# Shaping a minibinder against HPr

The starting design is a three-helix minibinder of 92 residues that rests its second and third helices on a mostly helical face of its target, the phosphocarrier protein HPr from Bacillota. All structures and binding effects described here are computed predictions, not experimental findings.

Target sequence: MITTTVTLIFPEGMHARPASELVKLAGKFNSEIRIGQNGKFANAKSILGLMSLGIAGGTPITIECDGQDETEAMEKVSRFLTETA

Starting binder: QDAVDRLFRQVIAGLATLYRIIERDDMDEDRDIILRRIERIARRIRAVQDGGPSPAQQRILERAIDRADRALLRLFERHDRRRRRRRRRRRQ

On binder helix 2, Ile38, Glu39 and Ala42 gather around target Met51, Ile45 and Arg46 meet target Ser52, and Asp50 forms a salt bridge with target Lys40. On helix 3, Asp69 hydrogen-bonds to target Ser46 and the backbone of Ile47 and Leu48, while binder Leu72, Leu73 and Phe76 surround target Ile47.

Each step alters the running best, initially this design. All substitutions are in the binder.

## Leucine in place of Phe76, isoleucine in place of Arg83

Is this variant likely to gain or lose affinity? It is predicted to lose a great deal, and no reliable pose emerges. Leucine may be too small to cover target Ser20 and Ile47 as the ring does. Removing Arg83's positive charge from beside target Arg17 does not rescue the pair.

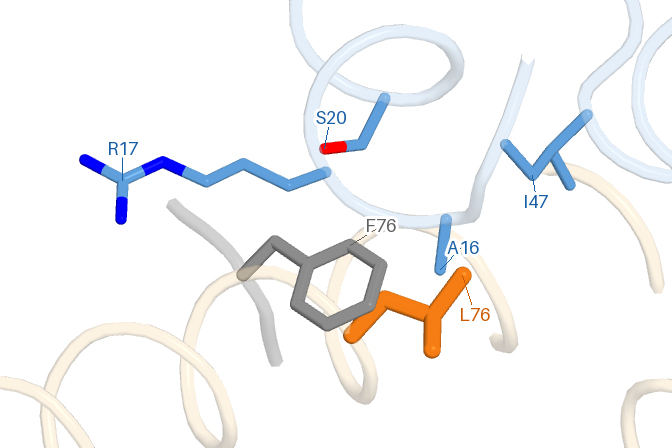
Leucine in place of Phe76 near target Arg17, Ser20 and Ile47, with the old side chain gray, the new one orange and target residues blue. Throughout, dashed lines are the polar contacts of just the one model drawn; only those that persist from model to model count as bonds in the text.

## Phenylalanine in place of Ala42, tyrosine in place of Asp69

True or false: this variant binds less tightly than the running best. True, it is predicted to bind far less tightly, and its placement is uncertain. Tyrosine probably cannot reproduce the compact carboxylate's hydrogen bonds around target Ser46, and phenylalanine may crowd target Met51 where alanine fits.

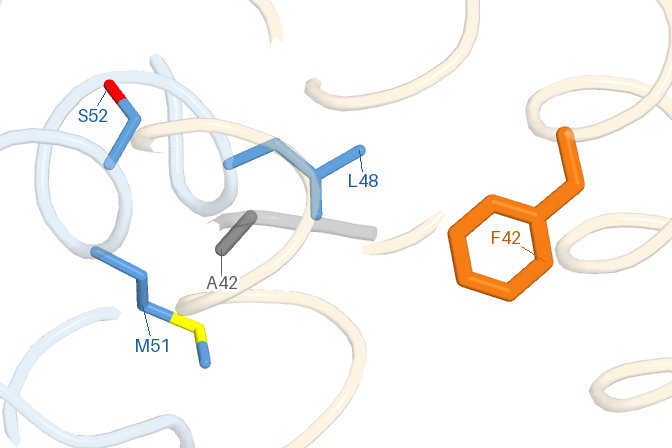
Phenylalanine in place of Ala42, overlaid on the earlier pose beside target Leu48, Met51 and Ser52.

## Phenylalanine in place of Glu39, proline in place of Ile45, valine in place of Leu72

True or false: these substitutions would favor binding. False; they are predicted to disfavor it strongly, leaving no dependable pose. Proline lacks a backbone amide hydrogen and may distort helix 2 beside target Ser52. Valine offers less reach toward target Ile47 and Leu48, and phenylalanine adds bulk by Met51.

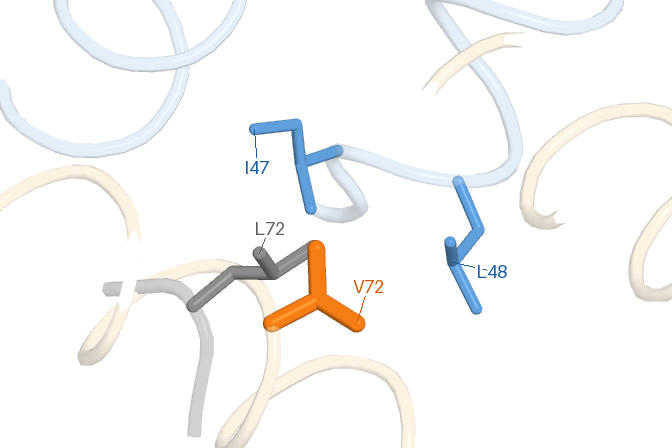
Valine in place of Leu72, with target Ile47 and Leu48.

## Arginine in place of Ala13, lysine in place of Arg46, threonine in place of Ser54

Do these substitutions reduce the binder's hold? Yes, the predicted hold is greatly reduced, with no trustworthy pose. Of the original residues, only Arg46 steadily touches the target, at Ser52 and the Leu53 backbone. That makes it a suspect, though indirect effects of the other two remain possible.

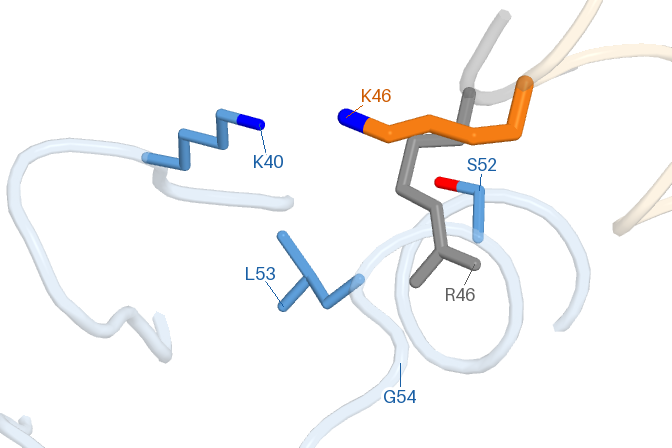
Lysine in place of Arg46, with target Lys40, Ser52, Leu53 and Gly54.

## Methionine in place of Ile45, aspartate in place of Leu73

Is this a worse binder than the running best? Yes, it is predicted to be far worse and cannot be placed reliably. Leu73 lies against target Val23 and Ile47, where aspartate would probably pay heavily for shedding water. Methionine's effect beside target Ser52 cannot be separated out.

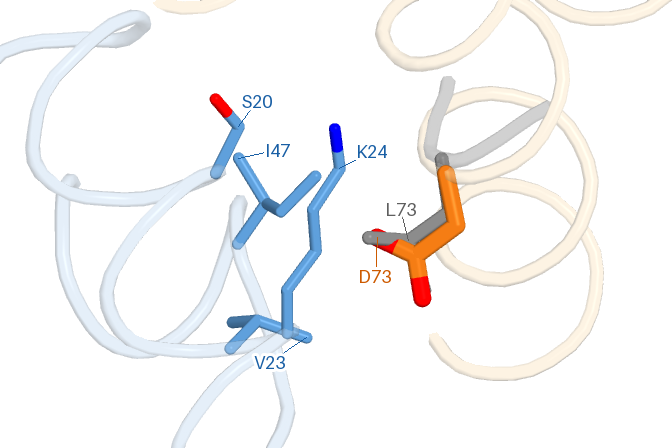
Aspartate in place of Leu73, overlaid on the earlier pose near target Val23, Lys24 and Ile47.

## Histidine in place of Leu15, lysine in place of Phe76

Is affinity likely to rise or fall with this pair? It is predicted to fall steeply, and the pose becomes uncertain. Leu15 only grazes target Leu48, so the likelier cause is trading the ring against target Ser20 and Ile47 for a flexible, charged chain.

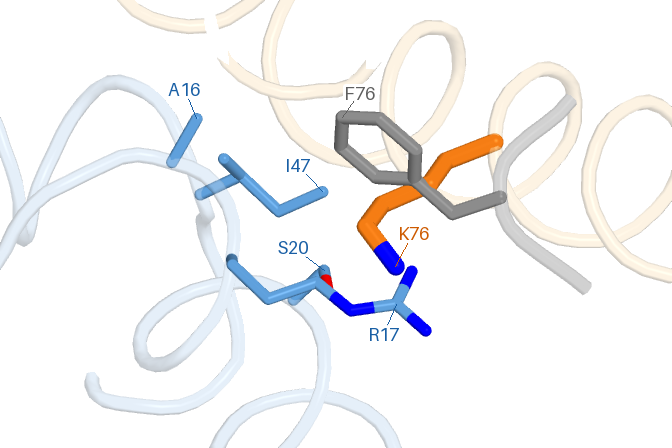
Lysine in place of Phe76, overlaid on the earlier pose near target Arg17, Ser20 and Ile47.

## Threonine in place of Leu35, alanine in place of Ile38, methionine in place of Asp50

True or false: this variant binds less tightly than the running best. True, by a wide predicted margin, with no settled pose. Methionine cannot keep the salt bridge to target Lys40, while the other substitutions shrink side chains near target Ala16 and Met51. Their separate costs are unknown.

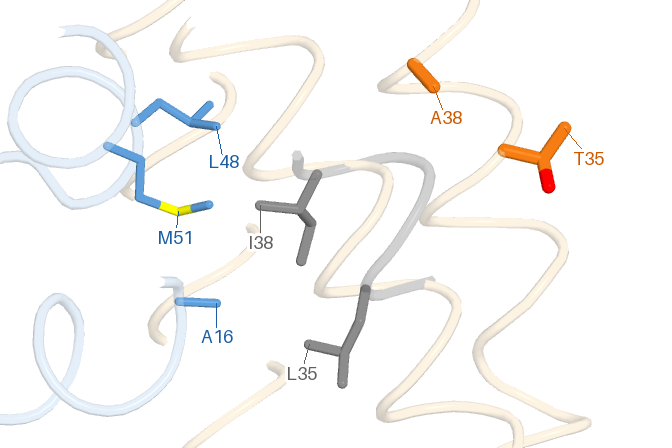
Alanine in place of Ile38 and threonine in place of Leu35, overlaid on the earlier pose near target Ala16, Leu48 and Met51.

## Tyrosine in place of Glu39, tyrosine in place of Arg46, histidine in place of Ile65

True or false: this combination would favor binding. False; it is predicted to disfavor it. Tyr39 keeps contact with target Met51, and His65 hydrogen-bonds to target Ser46 and rests on Leu48, both of which isoleucine only brushes. However, Tyr46 leaves target Ser52 and Leu53 for Lys40. Binder Asp50 loses its salt bridge to that lysine, and Ile45 loses target Ser52. These losses plausibly outweigh the gains.

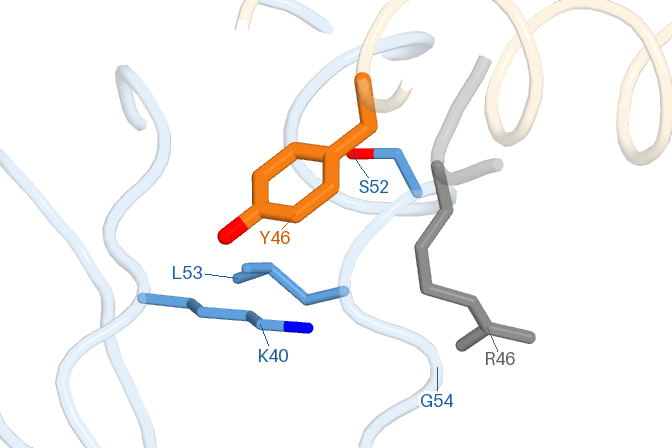
Tyrosine in place of Arg46, with target Lys40, Ser52, Leu53 and Gly54.

## Histidine in place of Ile45, threonine in place of Arg46

Does this pair loosen the binder's hold? Yes, the modelled hold is much weaker, and no clear pose results. Both original residues meet target Ser52, and threonine is probably too short to make arginine's hydrogen bond to the target's Leu53 backbone.

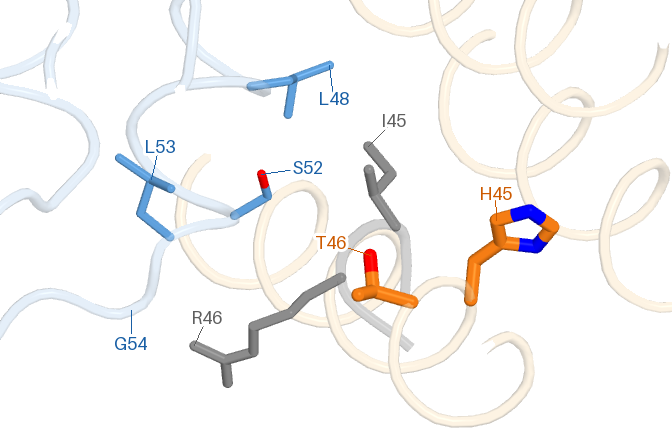
Threonine in place of Arg46 and histidine in place of Ile45, overlaid on the earlier pose near target Leu48, Ser52 and Leu53.

## Phenylalanine in place of Leu35, alanine in place of Ile38, asparagine in place of Arg87

Is the binder worse after these substitutions? No, it is predicted to bind better, and all three are carried forward. Phe35 settles against target Ala16, which leucine scarcely reaches, while Ala38 only skims target Leu48 and Met51. Target Ser52 loses binder Ile45 but gains contact with Ala42 and a hydrogen bond from Arg46. Asn87, like the arginine before it, has no steady partner. Enlarging one side chain while shrinking another a turn away may seat helix 2 better.

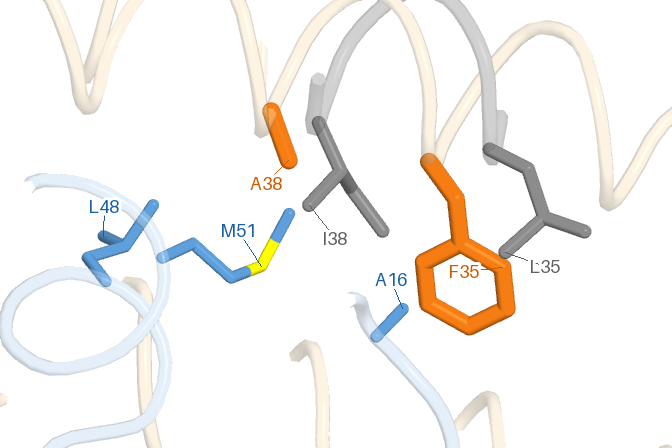
Alanine in place of Ile38 and phenylalanine in place of Leu35, with target Ala16, Leu48 and Met51.

## Lysine in place of Arg46, asparagine in place of Arg91

Is this variant likely to gain or lose affinity against the new running best? A large loss is predicted, without a reliable pose. Arg91 has no steady target contact, so suspicion falls on Arg46 and its hydrogen bond to target Ser52, although neither substitution is tested alone.

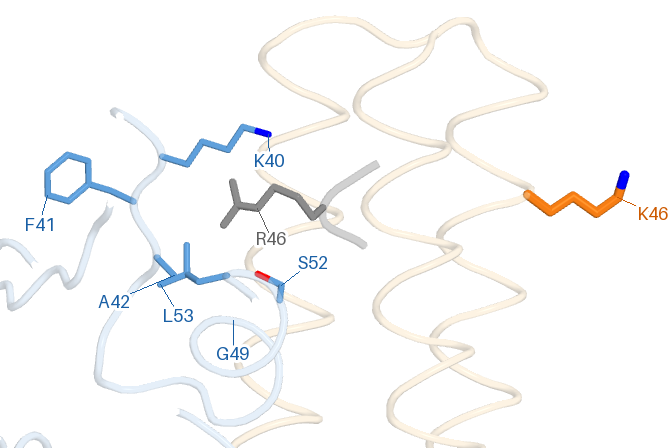
Lysine in place of Arg46, overlaid on the earlier pose near target Lys40, Ser52 and Leu53.

## Proline in place of Met27, lysine in place of Arg46

True or false: this variant binds less tightly than the running best. True, its predicted binding is weaker. Lys46 lies against target Leu53 and Gly54, giving up the Ser52 hydrogen bond, and binder Asp69 loses its packing against target Leu48. New contacts from Glu39 to target Ala16 and from Ile45 to target Ser52 apparently do not compensate. Loop position 27 has no steady target contact either way.

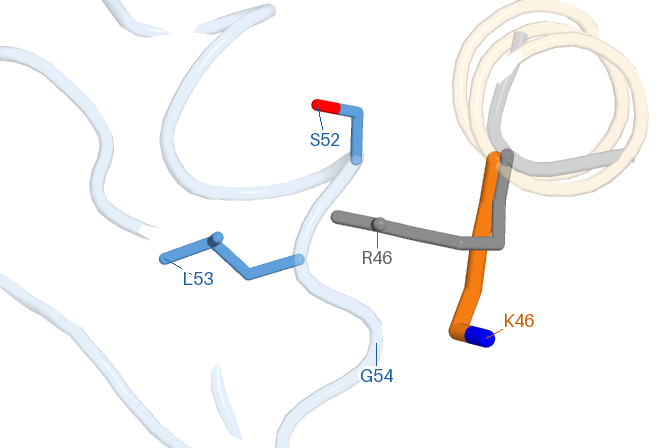
Lysine in place of Arg46 near target Ser52, Leu53 and Gly54, with the old binder overlaid on the new pose.

## Leucine in place of Arg31, lysine in place of Arg46, leucine in place of Gln49

True or false: these substitutions would favor binding. False; predicted binding is about the same, so the running best stays. Lys46 lacks arginine's hydrogen bond but touches target Ser52, Leu53 and Gly54. Leu31 removes a positive charge near target Arg17, which binder Phe35 now contacts, and Leu49 grazes target Ser52. Binder Glu39 and Ile45 gain contacts, while Leu72 loses target Leu48. Relief of charge repulsion may help offset a cost from lysine.

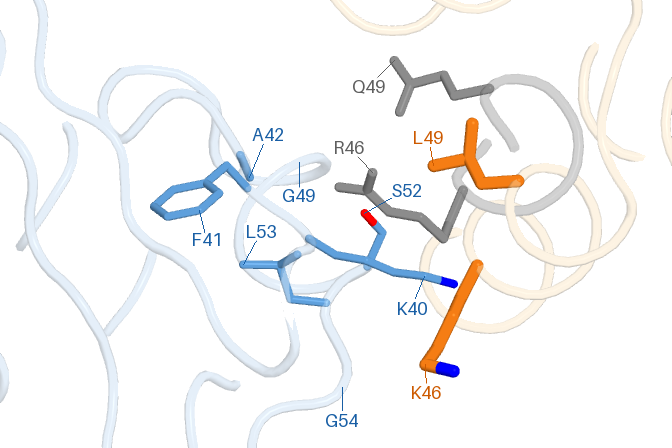
Lysine in place of Arg46 and leucine in place of Gln49, with target Lys40, Ser52, Leu53 and Gly54.

## Leucine in place of Arg43, isoleucine in place of Leu72

Do these substitutions weaken the hold on HPr? Yes, the predicted hold drops sharply, and the pose is unresolved. Arg43 has no lasting target contact, whereas Leu72 fits against target Ile47 and Leu48. Isoleucine is similarly hydrophobic but branches nearer the backbone, so shape may matter here.

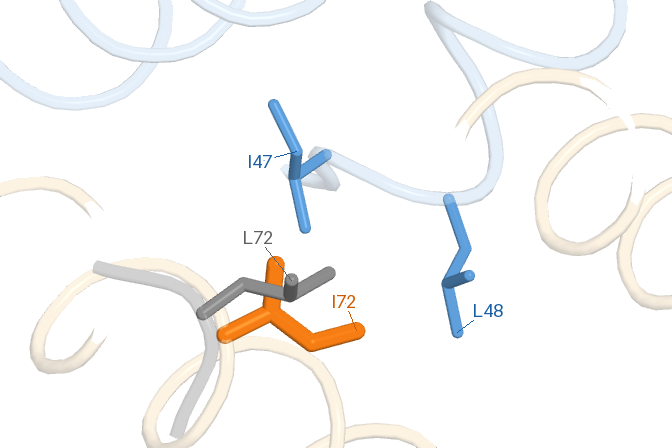
Isoleucine in place of Leu72, with target Ile47 and Leu48.

## Asparagine in place of Arg46, phenylalanine in place of Leu72, leucine in place of Phe76

Is this binder worse than the running best? Yes, it is predicted to be far worse, with no convincing pose. Moving the ring along helix 3 may crowd target Ile47 and Leu48 while uncovering Arg17 and Ser20. Asparagine may also fall short of target Ser52.

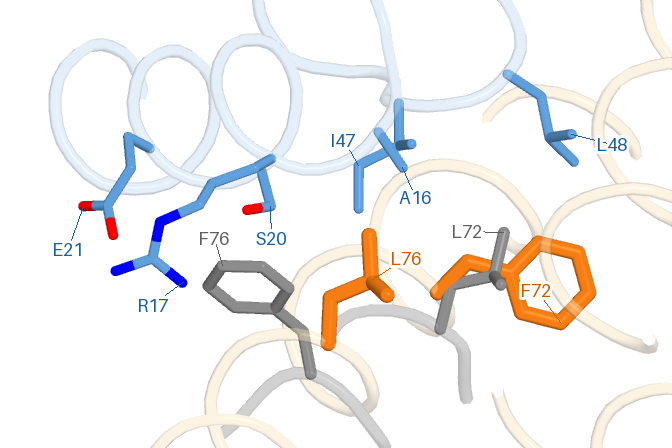
Leucine in place of Phe76 and phenylalanine in place of Leu72, overlaid on the earlier pose near target Arg17, Ser20, Ile47 and Leu48.

## Proline in place of Asp2, glutamine in place of Ile65

Is this variant likely to gain or lose affinity? It is predicted to gain, and it becomes the running best. Gln65 keeps isoleucine's contact with target Leu48 and adds a hydrogen bond to Ser46, its amide suiting that small hydroxyl group. Binder Phe76 also gains contact with target Glu21. Position 2 has no steady target contact before or after, making glutamine the likelier contributor, though this is unproven.

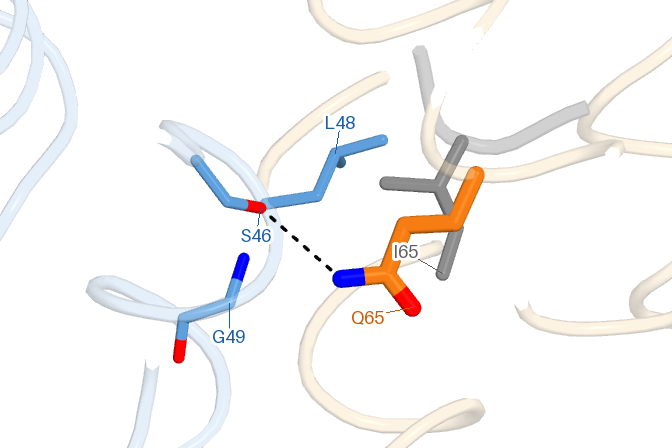
Glutamine in place of Ile65, with target Ser46, Leu48 and Gly49.

## Phenylalanine in place of Ala38, alanine in place of Leu73, glutamate in place of Asp80

True or false: this variant binds less tightly than the running best. True, and the predicted loss is large. Phe38 presses against target Leu48, but Ala73 gives up target Val23 and Lys24 and only brushes Ile47. Glu80 keeps its charge yet loses the salt bridge to target Lys24. Binder Gln65 also loses its hydrogen bond and Asp69 its packing against target Leu48, suggesting a wider shift in fit.

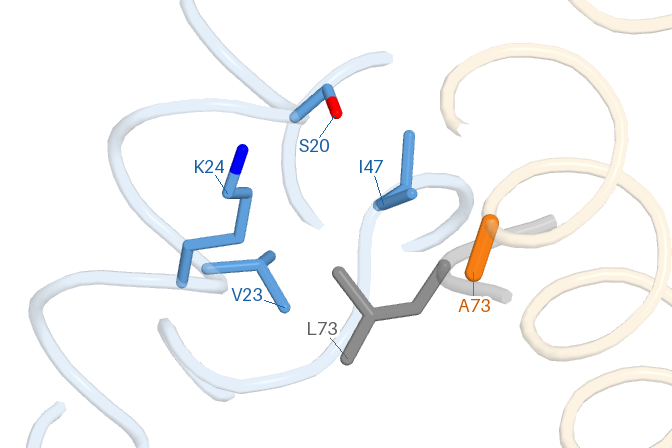
Alanine in place of Leu73, with target Ser20, Val23, Lys24 and Ile47.

## Histidine in place of Leu15, tyrosine in place of Glu39, leucine in place of Phe76

True or false: this combination would favor binding. False; it is predicted to disfavor it greatly. Tyr39 keeps target Met51 but loses glutamate's packing and backbone hydrogen bond at target Ala16. Leu76 merely skims target Ser20 and Ile47, whereas the ring lies against Ser20 and Glu21. Position 15 grazes target Leu48 either way, so the other two seem likelier causes.

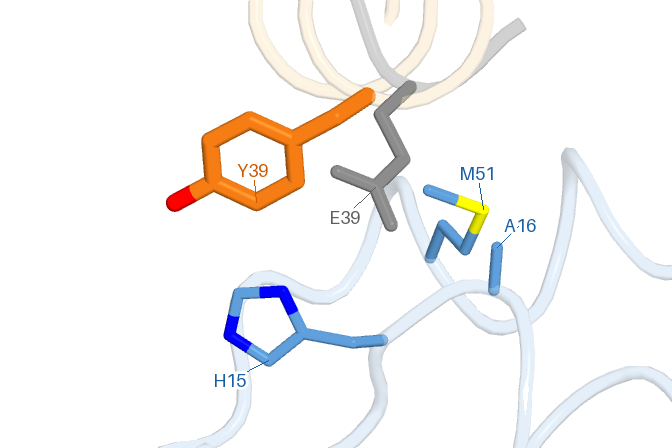
Tyrosine in place of Glu39, with target His15, Ala16 and Met51.

## The resulting design

The best design overall has proline in place of Asp2, phenylalanine in place of Leu35, alanine in place of Ile38, glutamine in place of Ile65 and asparagine in place of Arg87. It is predicted to bind far better than the start, with a confidently modelled interface.

Final binder: QPAVDRLFRQVIAGLATLYRIIERDDMDEDRDIIFRRAERIARRIRAVQDGGPSPAQQRILERAQDRADRALLRLFERHDRRRRRRNRRRRQ

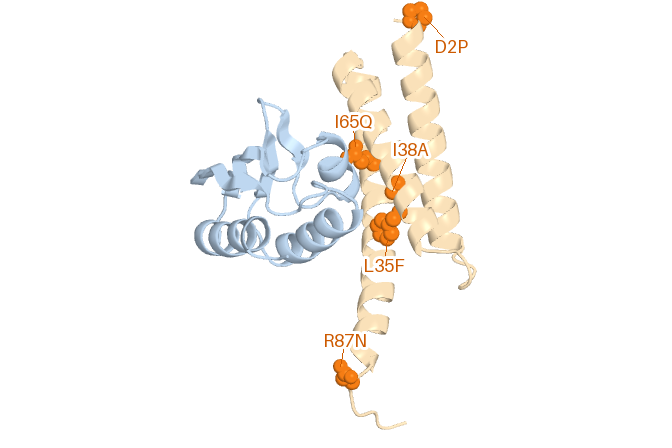
The final complex, with the target pale blue, the binder pale orange and side chains that differ from the start as orange spheres.

## What HPr wants from a binder

On binder helix 3, the predictions favor hydrogen-bonding side chains beside a closely fitted hydrophobic patch. Gln65 and Asp69 engage target Ser46, and the aspartate also reaches the neighboring backbone. Leu72 covers target Ile47 and Leu48, Leu73 covers target Val23 and Lys24, and aromatic Phe76 covers target Ser20 and Glu21. Asp80 supplies a negative charge for target Lys24.

On helix 2, they favor a ring at position 35 against target Ala16, with small alanines at 38 and 42 near target Leu48 and Met51. Glu39 bonds to the target's Ala16 backbone, Arg46 bonds to target Ser52, and Asp50 pairs with target Lys40.

Because the substitutions come in groups, the cautions are inferences. The predictions disfavor variants that reshape Leu72, shrink or charge Leu73, remove the Phe76 ring, put bulky rings at 39, 42 or 69, or place proline within helix 2. Arginine is also the safer choice at 46, since lysine breaks even only alongside leucines at 31 and 49.